The surface covered by the binder lay mostly in the N-terminal part of an acyltransferase from Actinomycetes, where short strands and their connecting loops offered exposed backbone and a mixture of nonpolar and charged side chains. The binder was a 72-residue miniprotein. All structures, and all verdicts on whether binding rose, fell or held steady, were computed rather than measured.

Target sequence: MGAFTVIDGSGGLEIGRGCDISSGVQIYTHSSARRCVSARAYDQVDREPVVIGDHVFIGAGAIVNMGVTIGDHSVIASGAVVTSDVPAYSIVAGVPGRVIGTVDLSTPEDPEFRSVRGA

Starting binder sequence: SNYVVQIEPDGPGRATVRVRRADDLDRDVARALVNYDPETGDLLFMVDAEGDLSSELLRLILRAARQFAAQQ

This is the structural model for those sequences.
Amino acid sequence: MGAFTVIDGSGGLEIGRGCDISSGVQIYTHSSARRCVSARAYDQVDREPVVIGDHVFIGAGAIVNMGVTIGDHSVIASGAVVTSDVPAYSIVAGVPGRVIGTVDLSTPEDPEFRSVRGA
Amino acid sequence: SNYVVQIEPDGPGRATVRVRRADDLDRDVARALVNYDPETGDLLFMVDAEGDLSSELLRLILRAARQFAAQQ
């Protein structure tokens, strides 16, 4: 049984064309974390949009935090937790998510994923 | 591809959104369970789709969810 994809539109969500979002992905656009941990000394729920560009692939079980922009032609690996903006043509993996590679479309019919050293 | 989107309210702030191909109205290609809280404006939905959820399907569902929310 596959996991549902959870979409939080509360703080705003934009998604470009040509994206694919795998099962079990969770996209959040609000958070009560600061309200909770401050024992309501900070008494607001934070809301920040997520913006996903064109031709982005989001792998199974990935989590996208509020306020993140994911640039065009990027890959979010399965299980990654994306906590900061992702430049276009990037491959992000891990918890917290880090750029581990790039997407090379110089020959579009034969796309290549290129790793960065030390990733 | 041409899609038909159906919004089925099932309680205050709650709806199911079903997406079907126009040439196959007997089968959902995606379903979303939508929850909207009019006091906070929070909108959340869970999607079950055949295969990966494409931009096209997600944008159709998001538009339907926002339309439902606007009527609450």
């Amino acid at each position: 049984m596959g996991a549902f994809t959870v979409i939080d539109g509360s703080g705003g969500l934009e998604i470009g064309r040509g994206c694919d979002i795998s099962s079990g992905v969770q996209i959040y656009t609000h958070s009560s974390a600061r309200r909770c941990v401050s024992a309501r000394a900070y008494d607001q729920v934070d809301r920040e949009p997520v913006v996903i560009g064109d031709h982005v692939f989001i792998g199974a079980g990935a989590i996208v935090n509020m306020g993140v922009t994911i640039g065009d032609h990027s890959v979010i690996a399965s299980g990654a937790v994306v906590t900061s903006d992702v430049p276009a043509y990037s491959i992000v993996a891990g918890v917290p998510g880090r750029v581990i590679g790039t997407v090379d479309l110089s020959t579009p019919e034969d796309p290549e994923f290129r790793s960065v050293r030390g990733a | 591809s041409n899609y038909v989107v159906q919004i089925e309210p099932d309680g205050p702030g709650r709806a199911t959104v079903r997406v079907r191909r126009a040439d196959d109205l007997d089968r959902d290609v995606a379903r979303a369970l939508v929850n909207y809280d009019p006091e906070t404006g929070d909108l959340l939905f869970m999607v079950d789709a055949e295969g990966d959820l494409s931009s096209e399907l997600l944008r159709l569902i998001l538009r339907a969810a926002r339309q439902f929310a606007a009527q609450q």

At the start, the binder's fourth strand formed backbone hydrogen bonds with the target's Thr5, Ile7, Gly9 and Ser10. The following loop lay against target Asp20 through Ser22, and the binder's first helix ran alongside target Leu13 through Cys19. Each candidate was made from the working design, meaning the best one so far, and compared with it.

The first candidate, D42I, was expected to be a stronger binder and became the working design. In the fourth strand, the binder's Asp42 had rested against target Ser10 and formed a salt bridge with target Arg47. Isoleucine gave up both and met target His30. Nearby, binder Leu43 lost its backbone-to-backbone hydrogen bond with Ser10, and binder Leu44 lost contact with target Val6. An exposed salt bridge often earns little because water competes for both charges, so nonpolar contact with the histidine ring may have been worth more.

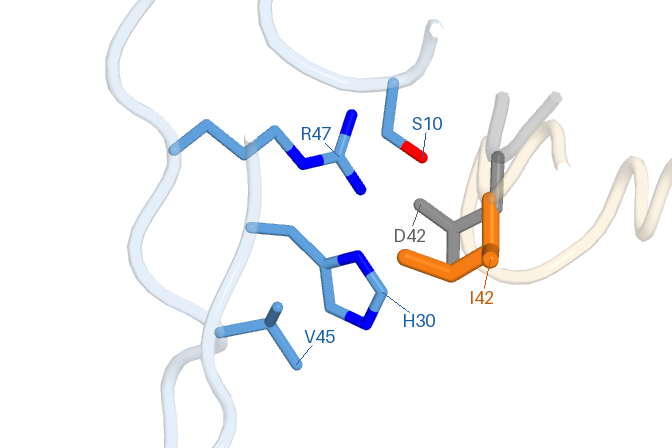
D42I beside target Ser10, His30, Val45 and Arg47, with the old side chain in gray, the new one in orange and target residues in blue. These views use one predicted model apiece and draw its polar contacts as dashes; some don't hold up in repeat predictions, and the text doesn't count them.

With L53F, the prediction was a far weaker binder, and the replacement was dropped. Leu53, in the binder's loop, made a backbone hydrogen bond with target Ile21. Phenylalanine kept it and added side-chain contact with Ile21 and target Thr5. The helix also adjusted, with binder Ser55 leaving target Arg17 for contacts with Ile15 and Gly18. These mostly added contacts did not explain the loss, although the ring may have been too bulky to fit without strain.

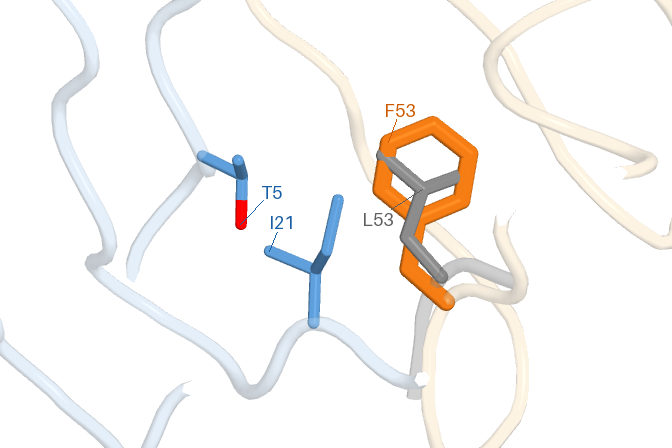
L53F shown with target Thr5 and Ile21.

F45V left predicted binding about the same and was not adopted. The binder's Phe45, in the fourth strand, had engaged target Ile7 through both its ring and a backbone hydrogen bond. Valine retained only the hydrogen bond, which suggested that strand pairing mattered more here than the large side chain.

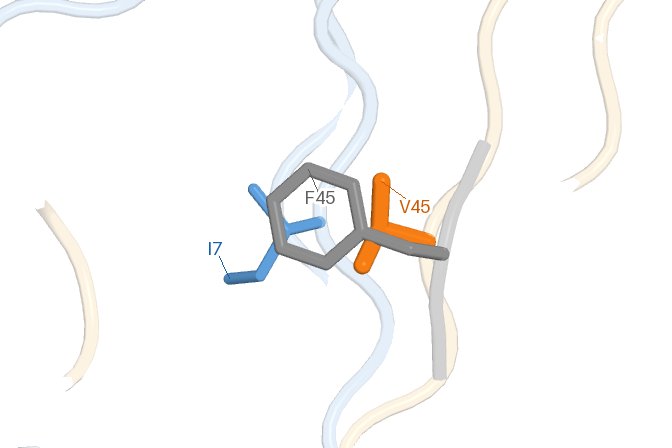
F45V next to target Ile7.

A stronger binder was expected from L44I, which was carried forward. Leucine at this strand position lay against target Asp8, and isoleucine kept that contact while also reaching target His30. Isoleucine branches close to the backbone and favors an extended conformation, so it may have steadied the pairing strand as well as improving the local fit.

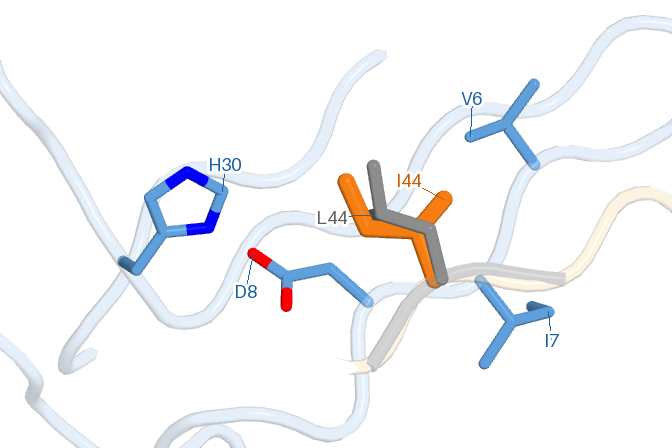
L44I among target Val6, Ile7, Asp8 and His30.

The M46L candidate was predicted to be neither stronger nor weaker, so methionine stayed. Either side chain at this position in the binder's strand leaned on target Phe4. The aromatic ring appeared to accept a flexible or a branched nonpolar partner equally well.

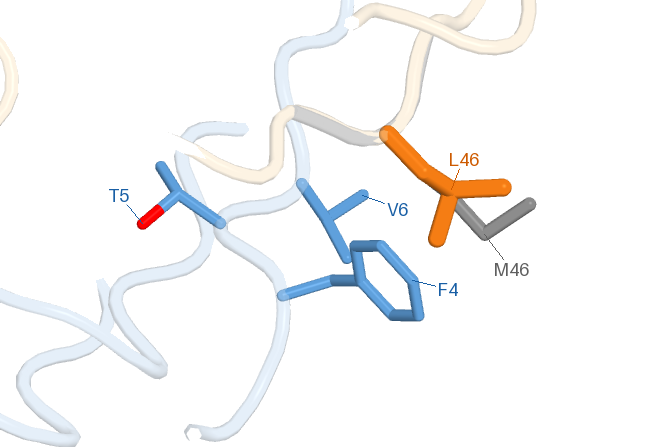
M46L with target Phe4, Thr5 and Val6.

D48P was expected to give a weaker binder and was set aside. Proline preserved the contact that the binder's Asp48 had made with target Phe4. Beyond the strand, however, binder Asp52 drew away from target Ile21 and Ser22, and binder Ser55 traded contact with target Arg17 for Cys19. Proline restricts the backbone and lacks an amide hydrogen, so it may have distorted the path from the strand into the loop.

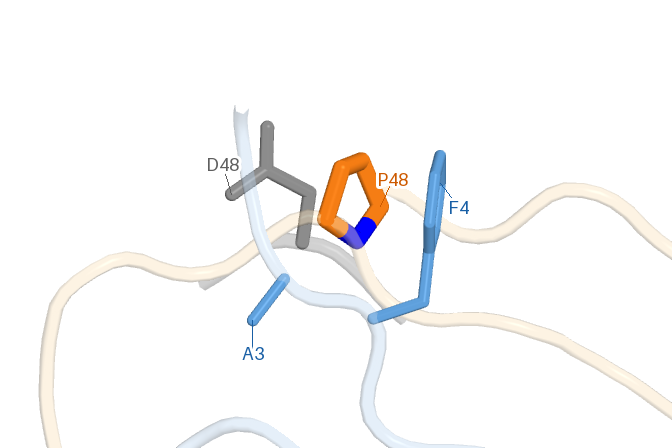
D48P near target Ala3 and Phe4.

For S54T, expected binding was essentially unchanged, and the working design kept serine. Both residues in this binder loop only grazed target Cyd19 and Asp20, which probably left the added methyl group little to do. Binder Asp52 again lost contact with target Ser22, this time without an evident cost.

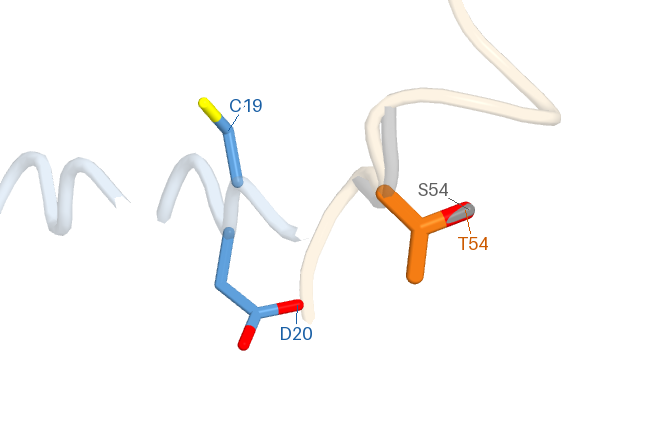
S54T alongside target Cys19 and Asp20.

I44E produced what was predicted to be a far weaker binder, and isoleucine was retained. The binder's Ile44 had touched target Asp8 and His30. Glutamate lost the histidine and stayed against the aspartate, bringing negative charges close together. Repulsion, added to the loss of a nonpolar residue suited to a strand, was a plausible cause. A similar clash of charges between binder Asp52 and target Asp20 disappeared, but evidently did not compensate.

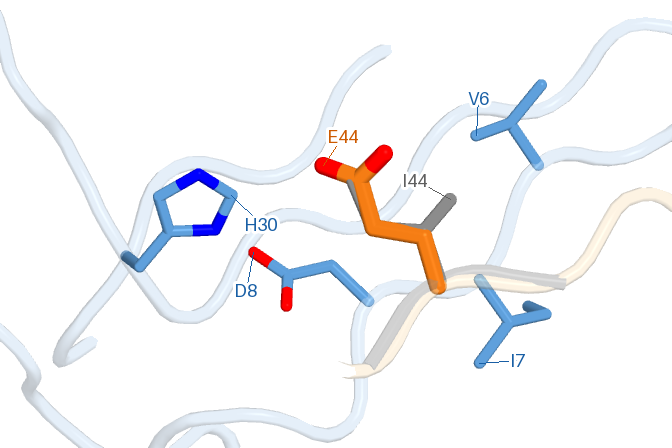
I44E with target Val6, Ile7, Asp8 and His30.

L53I was expected to bind about as well as the working design and was not taken up. Isoleucine preserved the loop's backbone hydrogen bond with target Ile21 and added contact with target Thr5. Phenylalanine had also reached Thr5, so that contact alone did not decide the outcome. The comparison suggested room for an aliphatic side chain of leucine's size, but not for a larger ring.

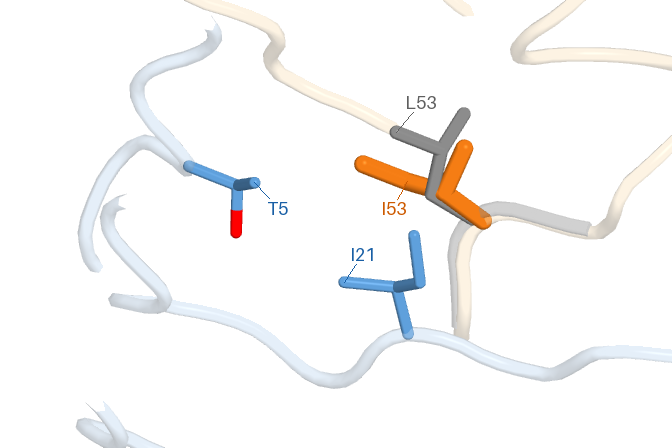
L53I beside target Thr5 and Ile21.

Predicted binding also held steady with R59T, and arginine remained. From the binder's helix, Arg59 had lain against target Ile15 and donated hydrogen bonds to the backbone of Ile15 and Gly16. The shorter threonine scarcely reached Ile15, while binder Ser55 gained contact with target Cys19. The arginine's hydrogen bonds may have only just repaid the cost of immobilizing a long, well-hydrated side chain.

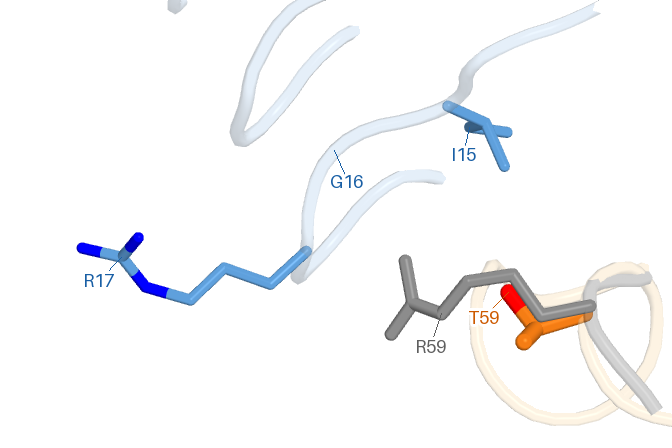
R59T near target Ile15, Gly16 and Arg17.

The candidate T40D/F45L was expected to be a stronger binder, and both replacements entered the working design. Thr40, in a binder loop, had made a hydrogen bond from its backbone to target Arg47. Aspartate kept this, formed a salt bridge with target Arg35 and met target Val45. In the binder's strand, Leu45 retained the backbone hydrogen bond with target Ile7 but lost the ring's contact, and binder Leu43 settled against target Gly9. Since shrinking the binder's Phe45 had earlier been neutral, the new charge pair was an appealing explanation. Neither replacement was tested alone, however, so the gain belonged to the pair.

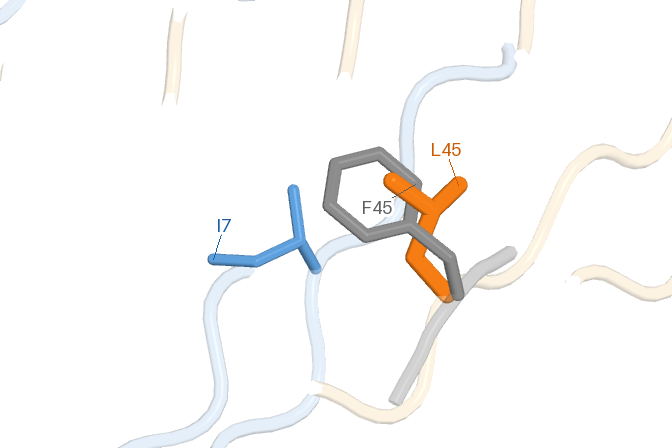
The F45L replacement next to target Ile7.

M46F made no appreciable difference to expected binding and was left out. The binder's Met46 touched target Phe4, and phenylalanine extended the contact to target Val6. With methionine, leucine and phenylalanine all faring alike, this strand position seemed tolerant of different nonpolar shapes, with no reward for covering more surface.

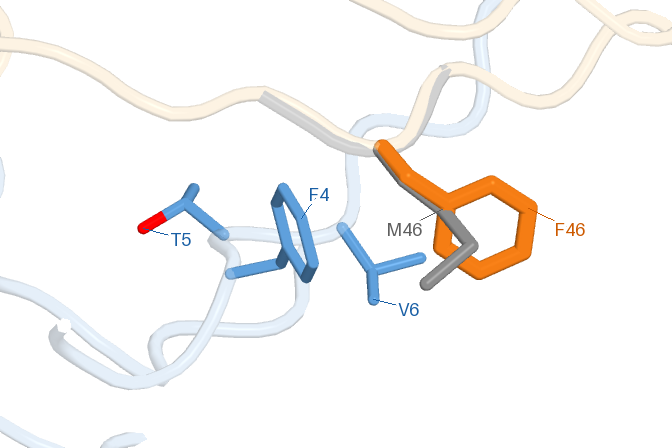
M46F beside target Phe4, Thr5 and Val6.

A far weaker binder was predicted for L58K, which was discarded. Leu58 had projected from the binder's helix onto target Ile7 and Ile15. With lysine, the binder could not be placed reliably on the target, so no new contacts could be described. The likely difficulty was that a charged amine would have to shed water to sit among nonpolar side chains that offered no countercharge.

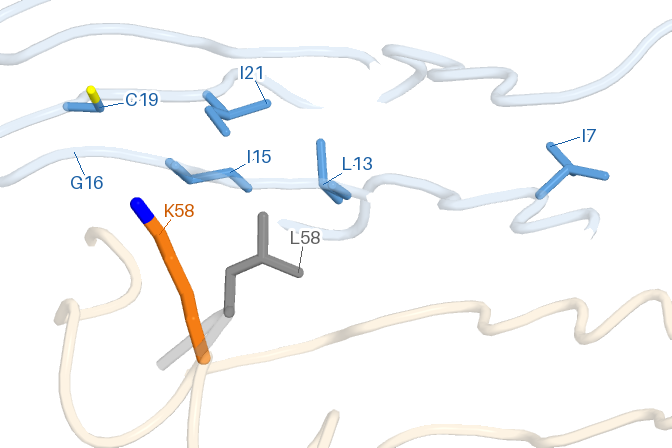
L58K with target Ile7, Leu13, Ile15, Gly16, Cys19 and Ile21.

L58K/R66L was likewise expected to be a far weaker binder, and neither replacement was kept. Farther along the binder's helix, Arg66 had made only glancing contact with target Gly12 and Leu13. Again the model gave no trustworthy arrangement of the complex. Lysine in place of Leu58 had already been enough to cause a large loss, and Leu66 did not rescue it, although its own effect remained unknown.

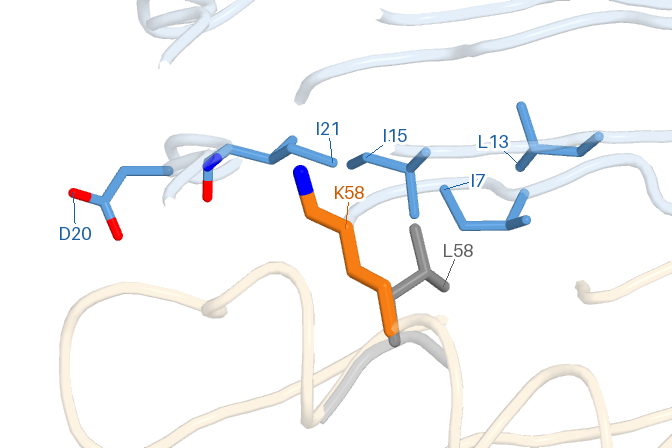
L58K in the L58K/R66L candidate, laid onto the earlier design's pose, with target Ile7, Leu13, Ile15, Asp20 and Ile21.

I44K came out as a weaker binder in the prediction, so the working design was unchanged. In the current model, the binder's Ile44 touched target Asp8 but no longer His30. Lysine lay against target Val6 instead and formed no salt bridge with Asp8, while binder Leu45 gained contact with target Ile7. Both charges had now fared worse than isoleucine, the negative one more so. That pattern suggested a preference for a branched nonpolar residue, with an extra penalty for repelling Asp8.

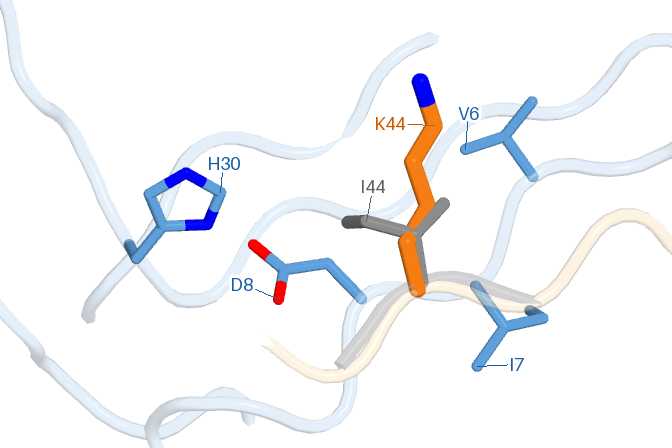
I44K among target Val6, Ile7, Asp8 and His30.

With L53V/L58S, a weaker binder was expected, and the pair was not adopted. Valine in the binder's loop kept the backbone hydrogen bond with target Ile21 and touched target Thr5, much as isoleucine had. Serine in the helix hardly reached target Ile7 and Ile15, which Leu58 had covered. Contacts gained elsewhere, including a hydrogen bond between binder Asp52 and target Ser22, did not make up the difference. Loss of that nonpolar cover would fit the lysine results, but a contribution from Val53 could not be excluded.

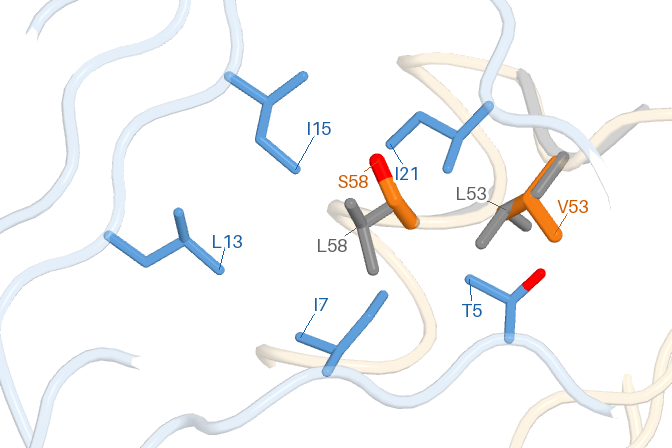
L53V/L58S with target Thr5, Ile7, Leu13, Ile15 and Ile21.

The best design overall carried T40D/D42I/L44I/F45L. It was expected to be a far stronger binder than the starting design, and its interface was modelled with confidence.

Final binder sequence: SNYVVQIEPDGPGRATVRVRRADDLDRDVARALVNYDPEDGILILMVDAEGDLSSELLRLILRAARQFAAQQ

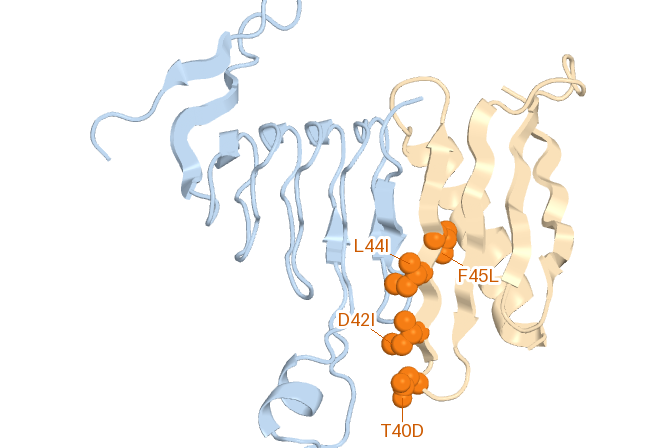
The whole final complex, with the target in pale blue, the binder in pale orange and side chains that differ from the start as orange spheres.

Taken together, the predictions favored a binder whose Leu43, Leu45 and Val47 paired through their backbones with target Gly9, Ile7 and Thr5, while its Leu53 and Ser55 bonded to the backbone of target Ile21 and Cys19. Among side chains, they favored leucine at binder position 58 to cover target Ile7 and Ile15, and isoleucine at positions 42 and 44, beside target His30 and Asp8. Aspartate at binder position 40, facing target Arg35, was favored in combination with Leu45. Binder positions 45 and 46 accepted varied nonpolar residues, and positions 54 and 59 tolerated threonine. The binder changes to avoid were a charge at 44, proline at 48, an aromatic ring at 53, and lysine, or probably a small polar residue, at 58.